The surface that this nanobody covers on L-rhamnose mutarotase from Shouchella clausii has three parts: a helical stretch with small nonpolar side chains, an acidic loop that also carries a leucine, and a loop near the N-terminus. All structures here are computed, and every gain, loss or lack of change is likewise an estimate, not a measurement.

Target sequence: MIRKATVMKVYKDKYDDYKQRHDKLWPEMAEMLKAHGVHHYSIFLLEETGQLFAYLLVEDEDSFSEVAKTEICQKWWAYMAPLMETNDDLSPVSHDLKEVFYLA

Starting nanobody: DVQLVESGGGLVQPGGSLRLSCAASGFTFSDYIMGWFRQAPGKEREFIGAIGRKGGFIYYEVSEKGRFTISRDNSKNTLYLQMNSLRPEDTAVYYCAAYGRRNSDEGIEYWGQGTLVTVSS

Predicted structure:
């Protein structure tokens, strides 16, 4: 499986709301992620800056690239957009991180 | 001073139409993603939809798809909500909102004061 990591940013007044929404992740969103081969999806918050560090395993990059095109993902983005830095299409502003170390 | 001022609300019969406007001043309107929200009496504020900074991307909450149309005119600093086939359940105070920019401390940076829409026979 492919290891992926990204960084995003949540607004400082929205930390608790961000967590609560993910704690109640919509079942359809969870099912879509699993159907696209996403595993072990973790998001870590650096409270000093609002940075959100996501880590996940994907089975296949082509399948994963289709996640953004799903109707449920676009709905989730719109739901989350008021909490975090967002592009014009309501997707989170996101930066891919380079893996510099792995110990199995 | 920053202002978002909604207008176009009022009393309308079921099946009717209204066009709401949100006039913006005191900030660079074209830099902001804009949204429409509503709050019915005794209910939580409800998201209607949002429009990107340039107007090229528009998201609607699925339950309102097809009846409501969001648009913006950046030359007039105005956001619009066209509402068709109105139902009594659409009775609410309607708010426009400017989403926070990068490095903002708040997710919604500015709220309008609201305009009342009443759908009743």
């Amino acid at each position: 499986m492919i290891r992926k990591a990204t960084v995003m940013k949540v607004y400082k007044d929205k930390y608790d709301d961000y967590k609560q929404r993910h704690d109640k992740l919509w079942p359809e969103m969870a099912e879509m992620l699993k159907a696209h081969g996403v595993h072990h999806y973790s998001i870590f918050l650096l409270e000093e800056t609002g940075q959100l560090f996501a880590y996940l395993l994907v089975e296949d990059e082509d399948s994963f690239s289709e996640v953004a095109k799903t109707e449920i993902c676009q709905k989730w983005w719109a739901y989350m957009a008021p909490l975090m830095e967002t592009n014009d299409d309501l997707s989170p502003v996101s930066h891919d991180l380079k893996e510099v170390f792995y110990l199995a | 001073d920053v202002q978002l001022v909604e207008s176009g609300g009022g009393l309308v019969q079921p099946g009717g139409s209204l066009r709401l406007s949100c006039a913006a001043s005191g900030f660079t309107f074209s830099d902001y993603i804009m949204g429409w929200f509503r709050q019915a009496p005794g209910k939580e504020r409800e998201f209607i939809g949002a429009i990107g900074r340039k107007g090229g991307f528009i998201y609607y909450e699925v339950s309102e798809k097809g009846r409501f149309t969001i648009s913006r005119d950046n030359s007039k600093n105005t956001l619009y909500l066209q509402m068709n086939s109105l139902r009594p359940e659409d009775t609410a105070v309607y708010y426009c909102a400017a989403y926070g920019r990068r490095n903002s401390d708040e997710g919604i940076e500015y709220w309008g004061q609201g305009t009342l829409v009443t759908v009743s026979s």

Residues are numbered sequentially along each chain, not by an antibody scheme. In the starting model, the binder's F47, Y59 and Y99 cover the helical stretch around target A78, A81 and P82, while binder E61 forms a salt bridge with target K75. CDR2 meets the acidic loop, where binder R53 pairs with target D88, and binder I33, A50, F57 and Y59 gather around target L90. The CDR3 backbone hydrogen-bonds to target Y11 and E85.

Each variant makes one replacement in the parent sequence, meaning the best binder so far, and is compared with it.

## Variant 1: F57->S

Binder F57, in CDR2, lies against target D88, D89 and L90. Serine in its place is predicted to impair binding severely, and the model finds no reliable placement for the nanobody. A small polar side chain probably cannot cover the loop as the ring does.

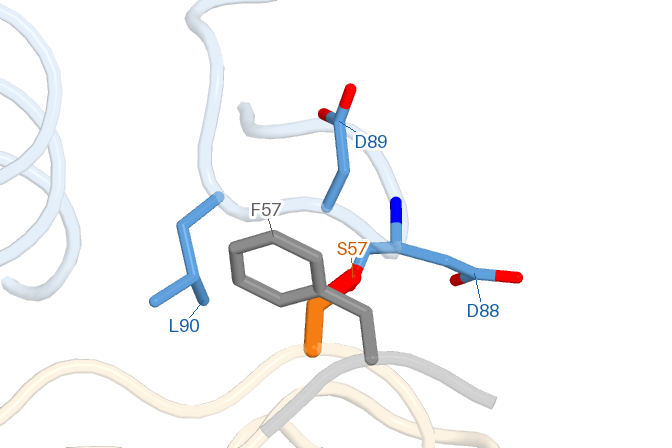
Close-up of F57->S, with the old side chain in gray, the new one in orange and target D88, D89 and L90 in blue. In every panel, a dashed line is a polar contact in that particular model; the description keeps to bonds found in a majority of the models.

## Variant 2: E106->R

In CDR3, binder E106 only grazes target Y11 and D13. Reversing its charge is predicted to stabilize the complex greatly, and this variant becomes the parent sequence. R106 rests against D13, and the backbone of binder G107 gains a hydrogen bond to the same aspartate. Exchanging a negative charge for a positive one beside D13 plausibly lets CDR3 settle closer.

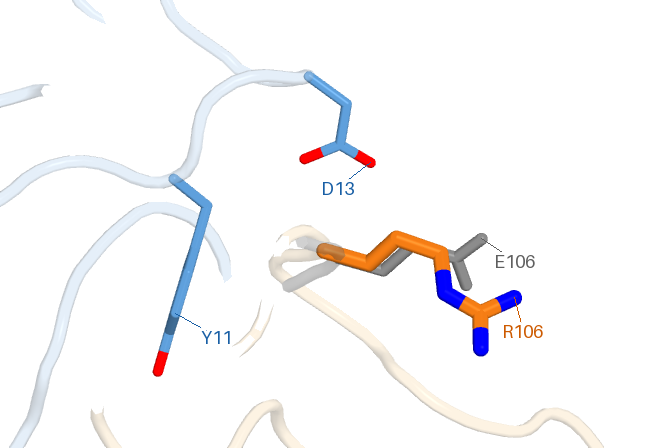
E106->R is shown with target Y11 and D13.

## Variant 3: F57->S

Serine again replaces binder F57, which still contacts target D88, D89 and L90 in the new parent sequence. The complex is predicted to be strongly destabilized, and its arrangement becomes uncertain. The gain in CDR3 apparently cannot make up for the missing ring.

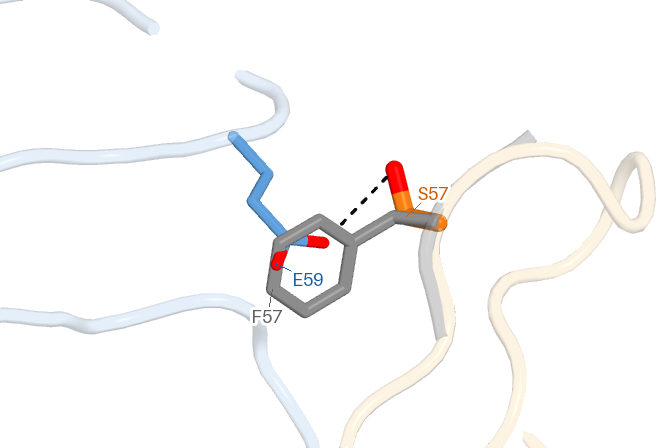
F57->S is shown with target E59, the parent binder superimposed on the variant.

## Variant 4: G107->L

Binder G107 hydrogen-bonds to target D13 through its backbone. Leucine here is predicted to impair binding badly, leaving no dependable model of the complex. A backbone contact can still depend on the side chain, and this turn of CDR3 may need the compactness or flexibility of glycine.

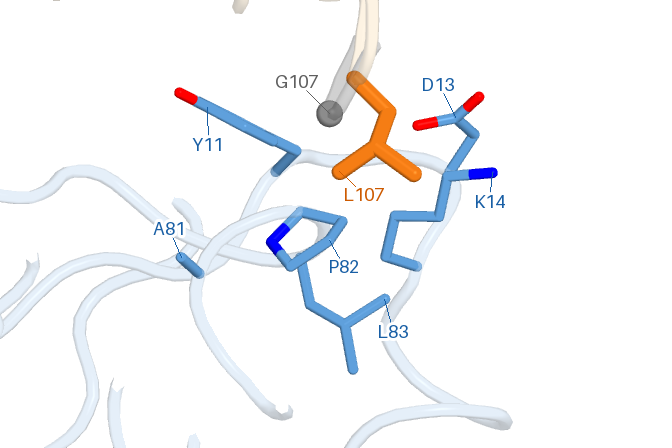
G107->L is shown with target Y11, D13, K14, A81, P82 and L83.

## Variant 5: F57->K

Lysine takes the place of the binder ring that covers target D88, D89 and L90. The replacement is predicted to destabilize the complex greatly, and no clear binding mode emerges. Although a positive charge might seem suited to the aspartates, broad nonpolar contact probably matters more here.

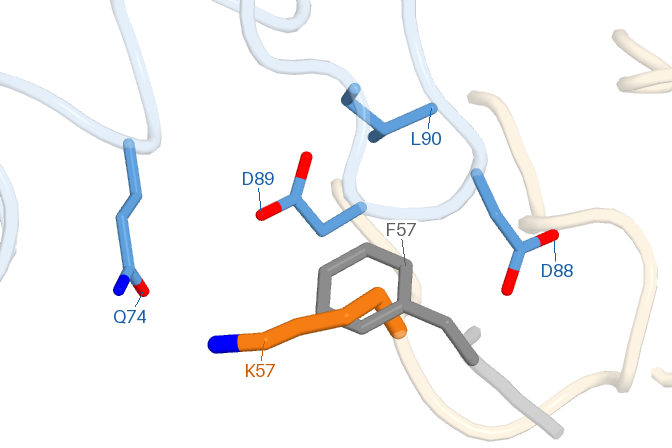
F57->K is shown with target Q74, D88, D89 and L90.

## Variant 6: R106->Y

Binder R106 leans on target D13. With tyrosine, binding is predicted to be much impaired, and the nanobody's position is unresolved. Arginine outperforms both glutamate and tyrosine, which suggests that its charge matters and that bulk alone is insufficient.

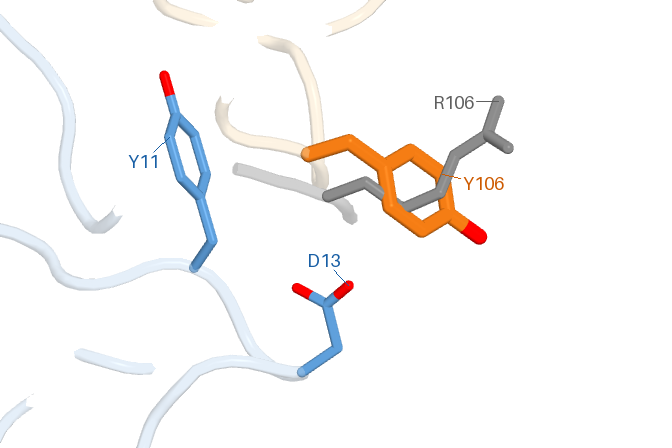
R106->Y is shown with target Y11 and D13.

## Variant 7: A50->M

The methyl group of binder A50, in CDR2, touches target L90. Methionine is predicted to destabilize the complex severely, with no trustworthy contacts to inspect. Other binder residues already surround L90, so a longer side chain may simply have no room.

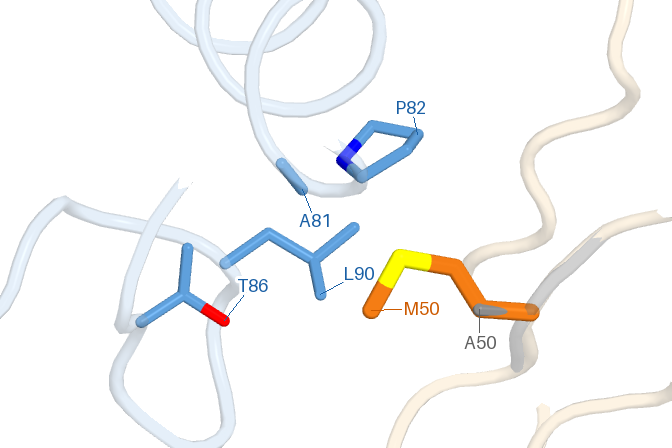
A50->M is shown with target A81, P82, T86 and L90, the parent binder overlaid on the variant.

## Variant 8: D105->Y

Binder D105, in CDR3, makes only glancing contact with target Y11, K12 and D13. Tyrosine is predicted to impair binding greatly, and the model cannot settle on a placement. Such light contacts do not explain so large an effect, though losing a negative charge near K12 could contribute.

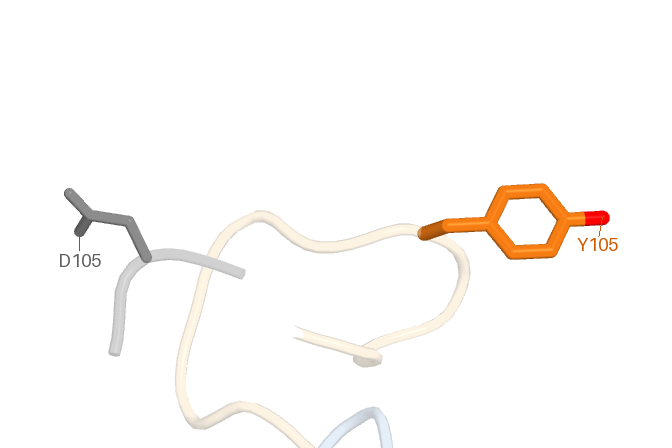
D105->Y is shown with the parent binder overlaid on the variant and no target residue drawn.

## Variant 9: R102->K

In CDR3, binder R102 lies against target E85 and V93 and hydrogen-bonds to target N87. Lysine is predicted to impair binding. It keeps only the contact with E85, and binder R106 and G107 also lose their hold on target D13. Since the charge is unchanged, arginine's reach and hydrogen bonding probably help to position the whole loop.

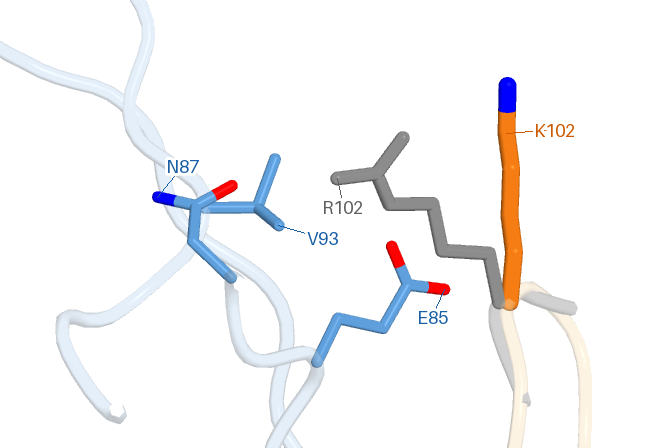
R102->K is shown with target E85, N87 and V93.

## Variant 10: R101->I

Binder R101, also in CDR3, meets target Y11 through a backbone hydrogen bond. Isoleucine is predicted to destabilize the complex strongly, and the modelled arrangement is unreliable. Its side chain branches close to the backbone and might distort the loop, but the contacts alone do not establish a cause.

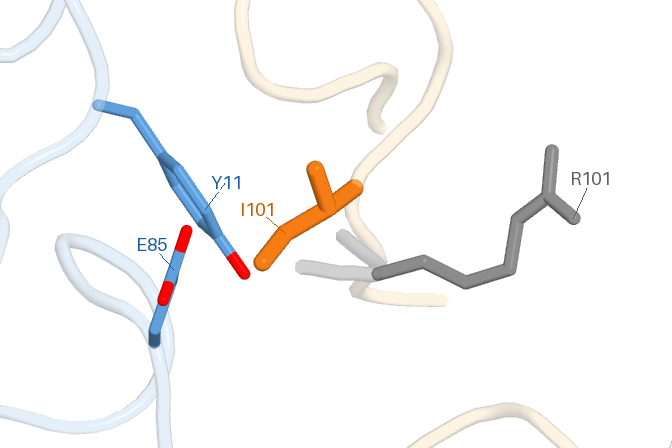
R101->I is shown with target Y11 and E85.

## Variant 11: R102->Y

Tyrosine replaces the binder arginine that reaches target E85, N87 and V93. Binding is predicted to be severely impaired, with no well-defined complex. A rigid, neutral ring is presumably a poor substitute for a flexible cation beside this acidic loop.

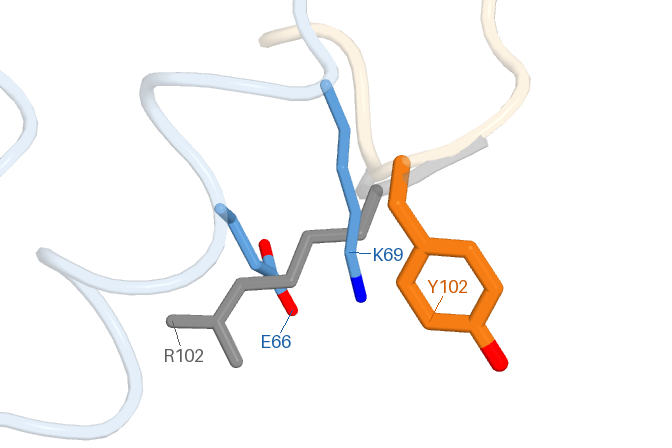
R102->Y is shown with target E66 and K69, the parent binder superimposed on the variant.

## Variant 12: K54->N

Binder K54, in CDR2, just brushes target D88. Asparagine is predicted to improve binding, and it joins R106 in the parent sequence. N54 also touches D88 only lightly, so the contacts leave the gain unexplained. An effect on the shape of the CDR2 turn is one possibility.

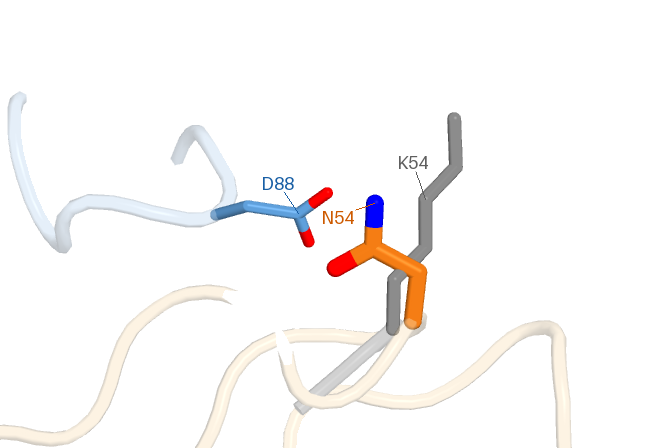
K54->N is shown with target D88.

## Variant 13: F57->S

With N54 now nearby, serine once more replaces binder F57 over target D88, D89 and L90. It is predicted to destabilize the complex greatly, again without a credible placement. The same result in three backgrounds suggests that the need for the ring is independent of the other replacements.

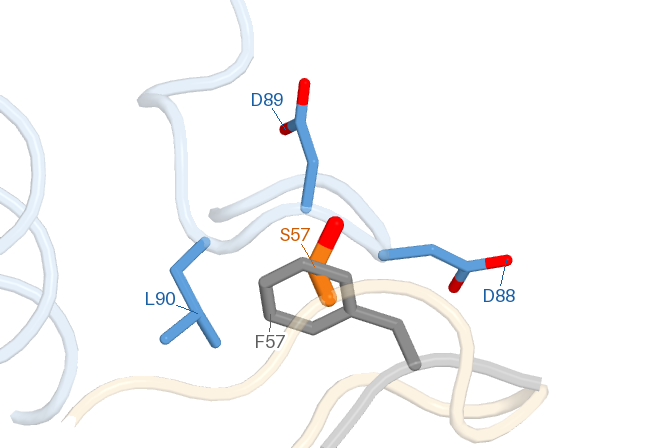
F57->S is shown with target D88, D89 and L90.

## Variant 14: F57->P

Proline replaces binder F57 at the same patch of target D88, D89 and L90. This is predicted to impair binding sharply, and the interface cannot be modelled with confidence. Proline is nonpolar, but it probably lacks the reach and may also bend the backbone unfavorably.

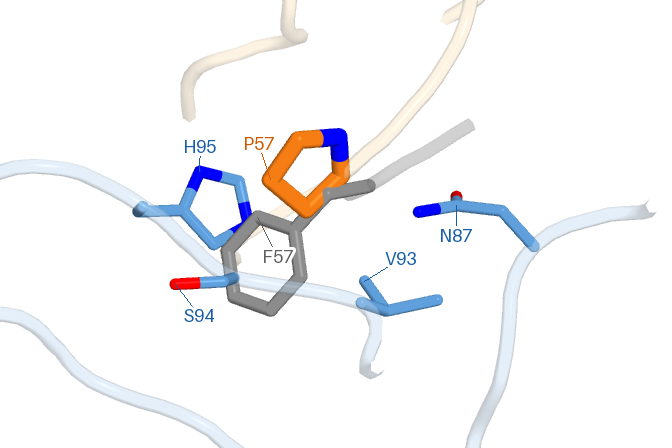
F57->P is shown with target N87, V93, S94 and H95, the parent binder overlaid on the variant.

## Variant 15: I108->E

Binder I108, in CDR3, sits against target P82. Glutamate is predicted to stabilize the complex and is carried forward with N54 and R106.

E108 leaves P82 and only skims target D13, while contacts shift elsewhere. Binder I33, Y59 and E61 gain packing against target L90, Q74 and K75, respectively. Binder A50 loses its contact with L90, F57 its contact with target D88, and G100 its backbone hydrogen bond to target Y11. The benefit may come from this resettling more than from any direct contact of the glutamate.

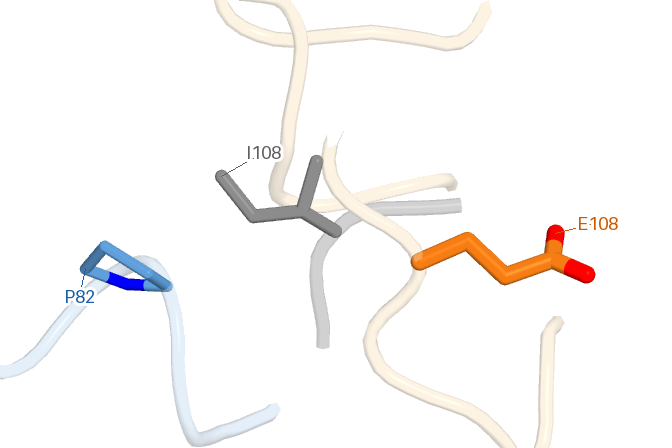
I108->E is shown with target P82.

## Variant 16: F57->V

Binder F57 now covers target D89 and L90. With valine, binding is predicted to be greatly impaired. V57 touches D89 but no longer reaches L90. Binder R53 gains a hydrogen bond to target T86 but loses its packing and backbone hydrogen bond with target D88. Binder F47 also leaves target A78, and binder D105 approaches the like-charged target E85. Nonpolar character alone seems insufficient, and the size of the ring probably helps to keep the interface aligned.

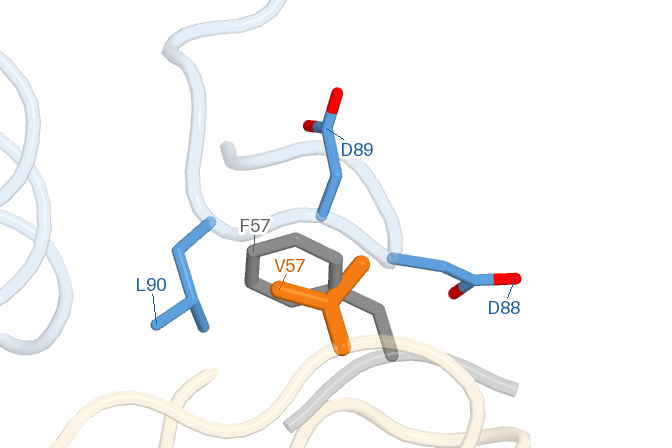
F57->V is shown with target D88, D89 and L90.

## Variant 17: G107->S

The backbone of binder G107 now hydrogen-bonds to target D13 and K14. Serine is predicted, with some doubt, to destabilize the complex, so glycine stays.

S107 rests against target Y11 and K14 and adds a hydrogen bond to D13, keeping the backbone bond to D13 but not to K14. Elsewhere, binder A50, F57 and R102 regain contacts with target L90, D88 and N87, respectively. However, F57 loses L90, and binder Y59 and E61 lose their packing against target K75. Even a small side chain may buy local contacts at the expense of distant ones.

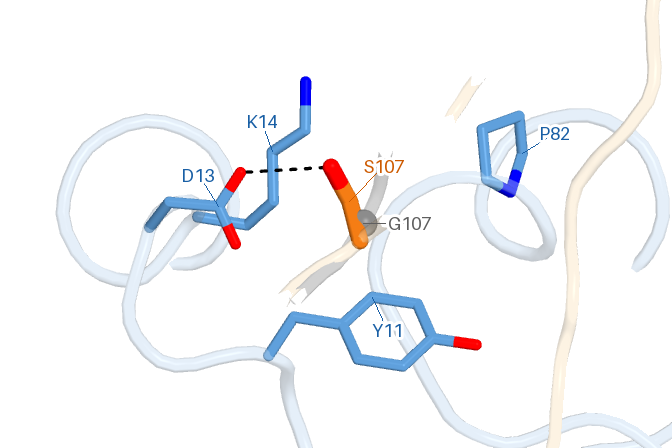
G107->S is shown with target Y11, D13, K14 and P82.

## Variant 18: R102->S

In this parent sequence, binder R102 forms a salt bridge with target D88. Serine is predicted to impair binding severely and yields no convincing binding mode. It has neither the charge nor the length of arginine, and the lysine and tyrosine results suggest that both charge and shape count.

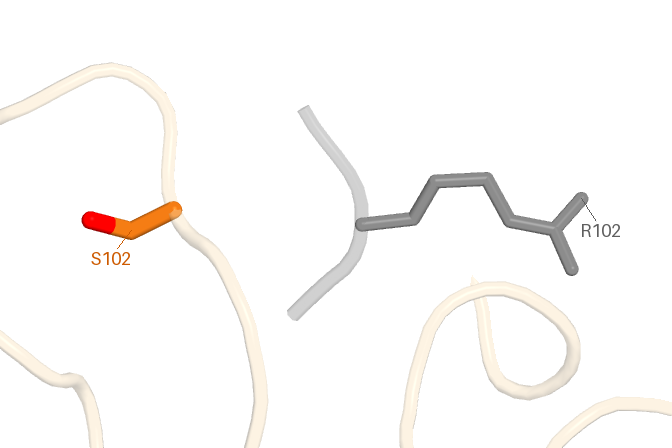
R102->S is shown with the parent binder superimposed on the variant and no target residue drawn.

## Variant 19: R101->G

Glycine replaces binder R101, whose backbone still hydrogen-bonds to target Y11. Predicted binding is essentially unchanged, and the parent sequence is kept. G101 only grazes Y11. Binder V62 gains contact with target E71, while binder R53 loses its backbone bond to target D88 and binder E61 loses its packing and salt bridge with target K75. The arginine side chain appears dispensable, so the trouble with isoleucine may have been its shape, although that variant had an earlier parent.

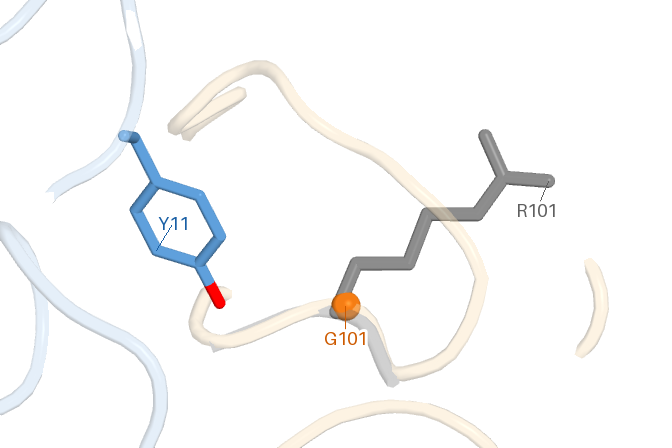
R101->G is shown with target Y11.

## What this target wants from a binder

The best design overall is variant 15, which combines K54->N, E106->R and I108->E. Together these are predicted to improve binding greatly over the start, and the interface is modelled with confidence.

Final nanobody: DVQLVESGGGLVQPGGSLRLSCAASGFTFSDYIMGWFRQAPGKEREFIGAIGRNGGFIYYEVSEKGRFTISRDNSKNTLYLQMNSLRPEDTAVYYCAAYGRRNSDRGEEYWGQGTLVTVSS

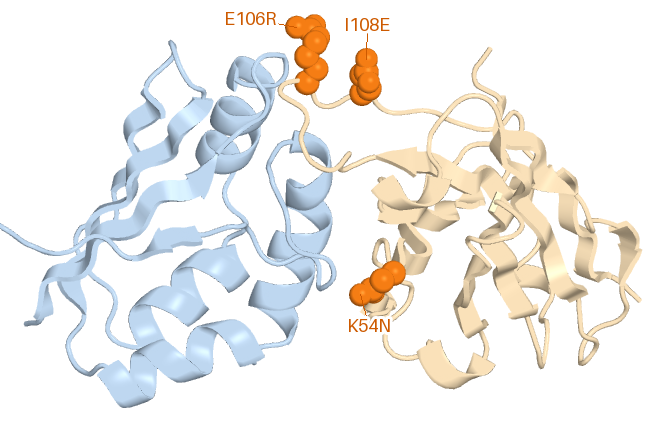
The whole final complex, with the target in pale blue, the binder in pale orange and the side chains that differ from the start as orange spheres.

At the target's acidic loop, the predictions favor a large nonpolar ring flanked by arginines. Binder F57 joins I33 and Y59 around target L90, while binder R53 and R102 form salt bridges with target D88. Along the helical stretch, the aromatic binder residues F47, Y59 and Y99 cover target A78, A81 and P82, and binder E61 pairs with target K75. Of these binder positions, only 57 and 102 are tested by replacement.

At the target's N-terminal region, the predictions favor complementary charges on a close-fitting CDR3. In the final model, binder R106 pairs with target D13, binder D105 with target K9 and K12, and binder E109 with target K14. Glycine at binder position 107 offers its backbone to D13 and K14. Asparagine at 54 and glutamate at 108 are also preferred, for less evident reasons.

The predictions argue against a smaller or charged side chain at binder position 57, added bulk at 50 or 107, tyrosine at 105 or 106, and isoleucine at 101. They also favor keeping arginine at 102, where even lysine falls short.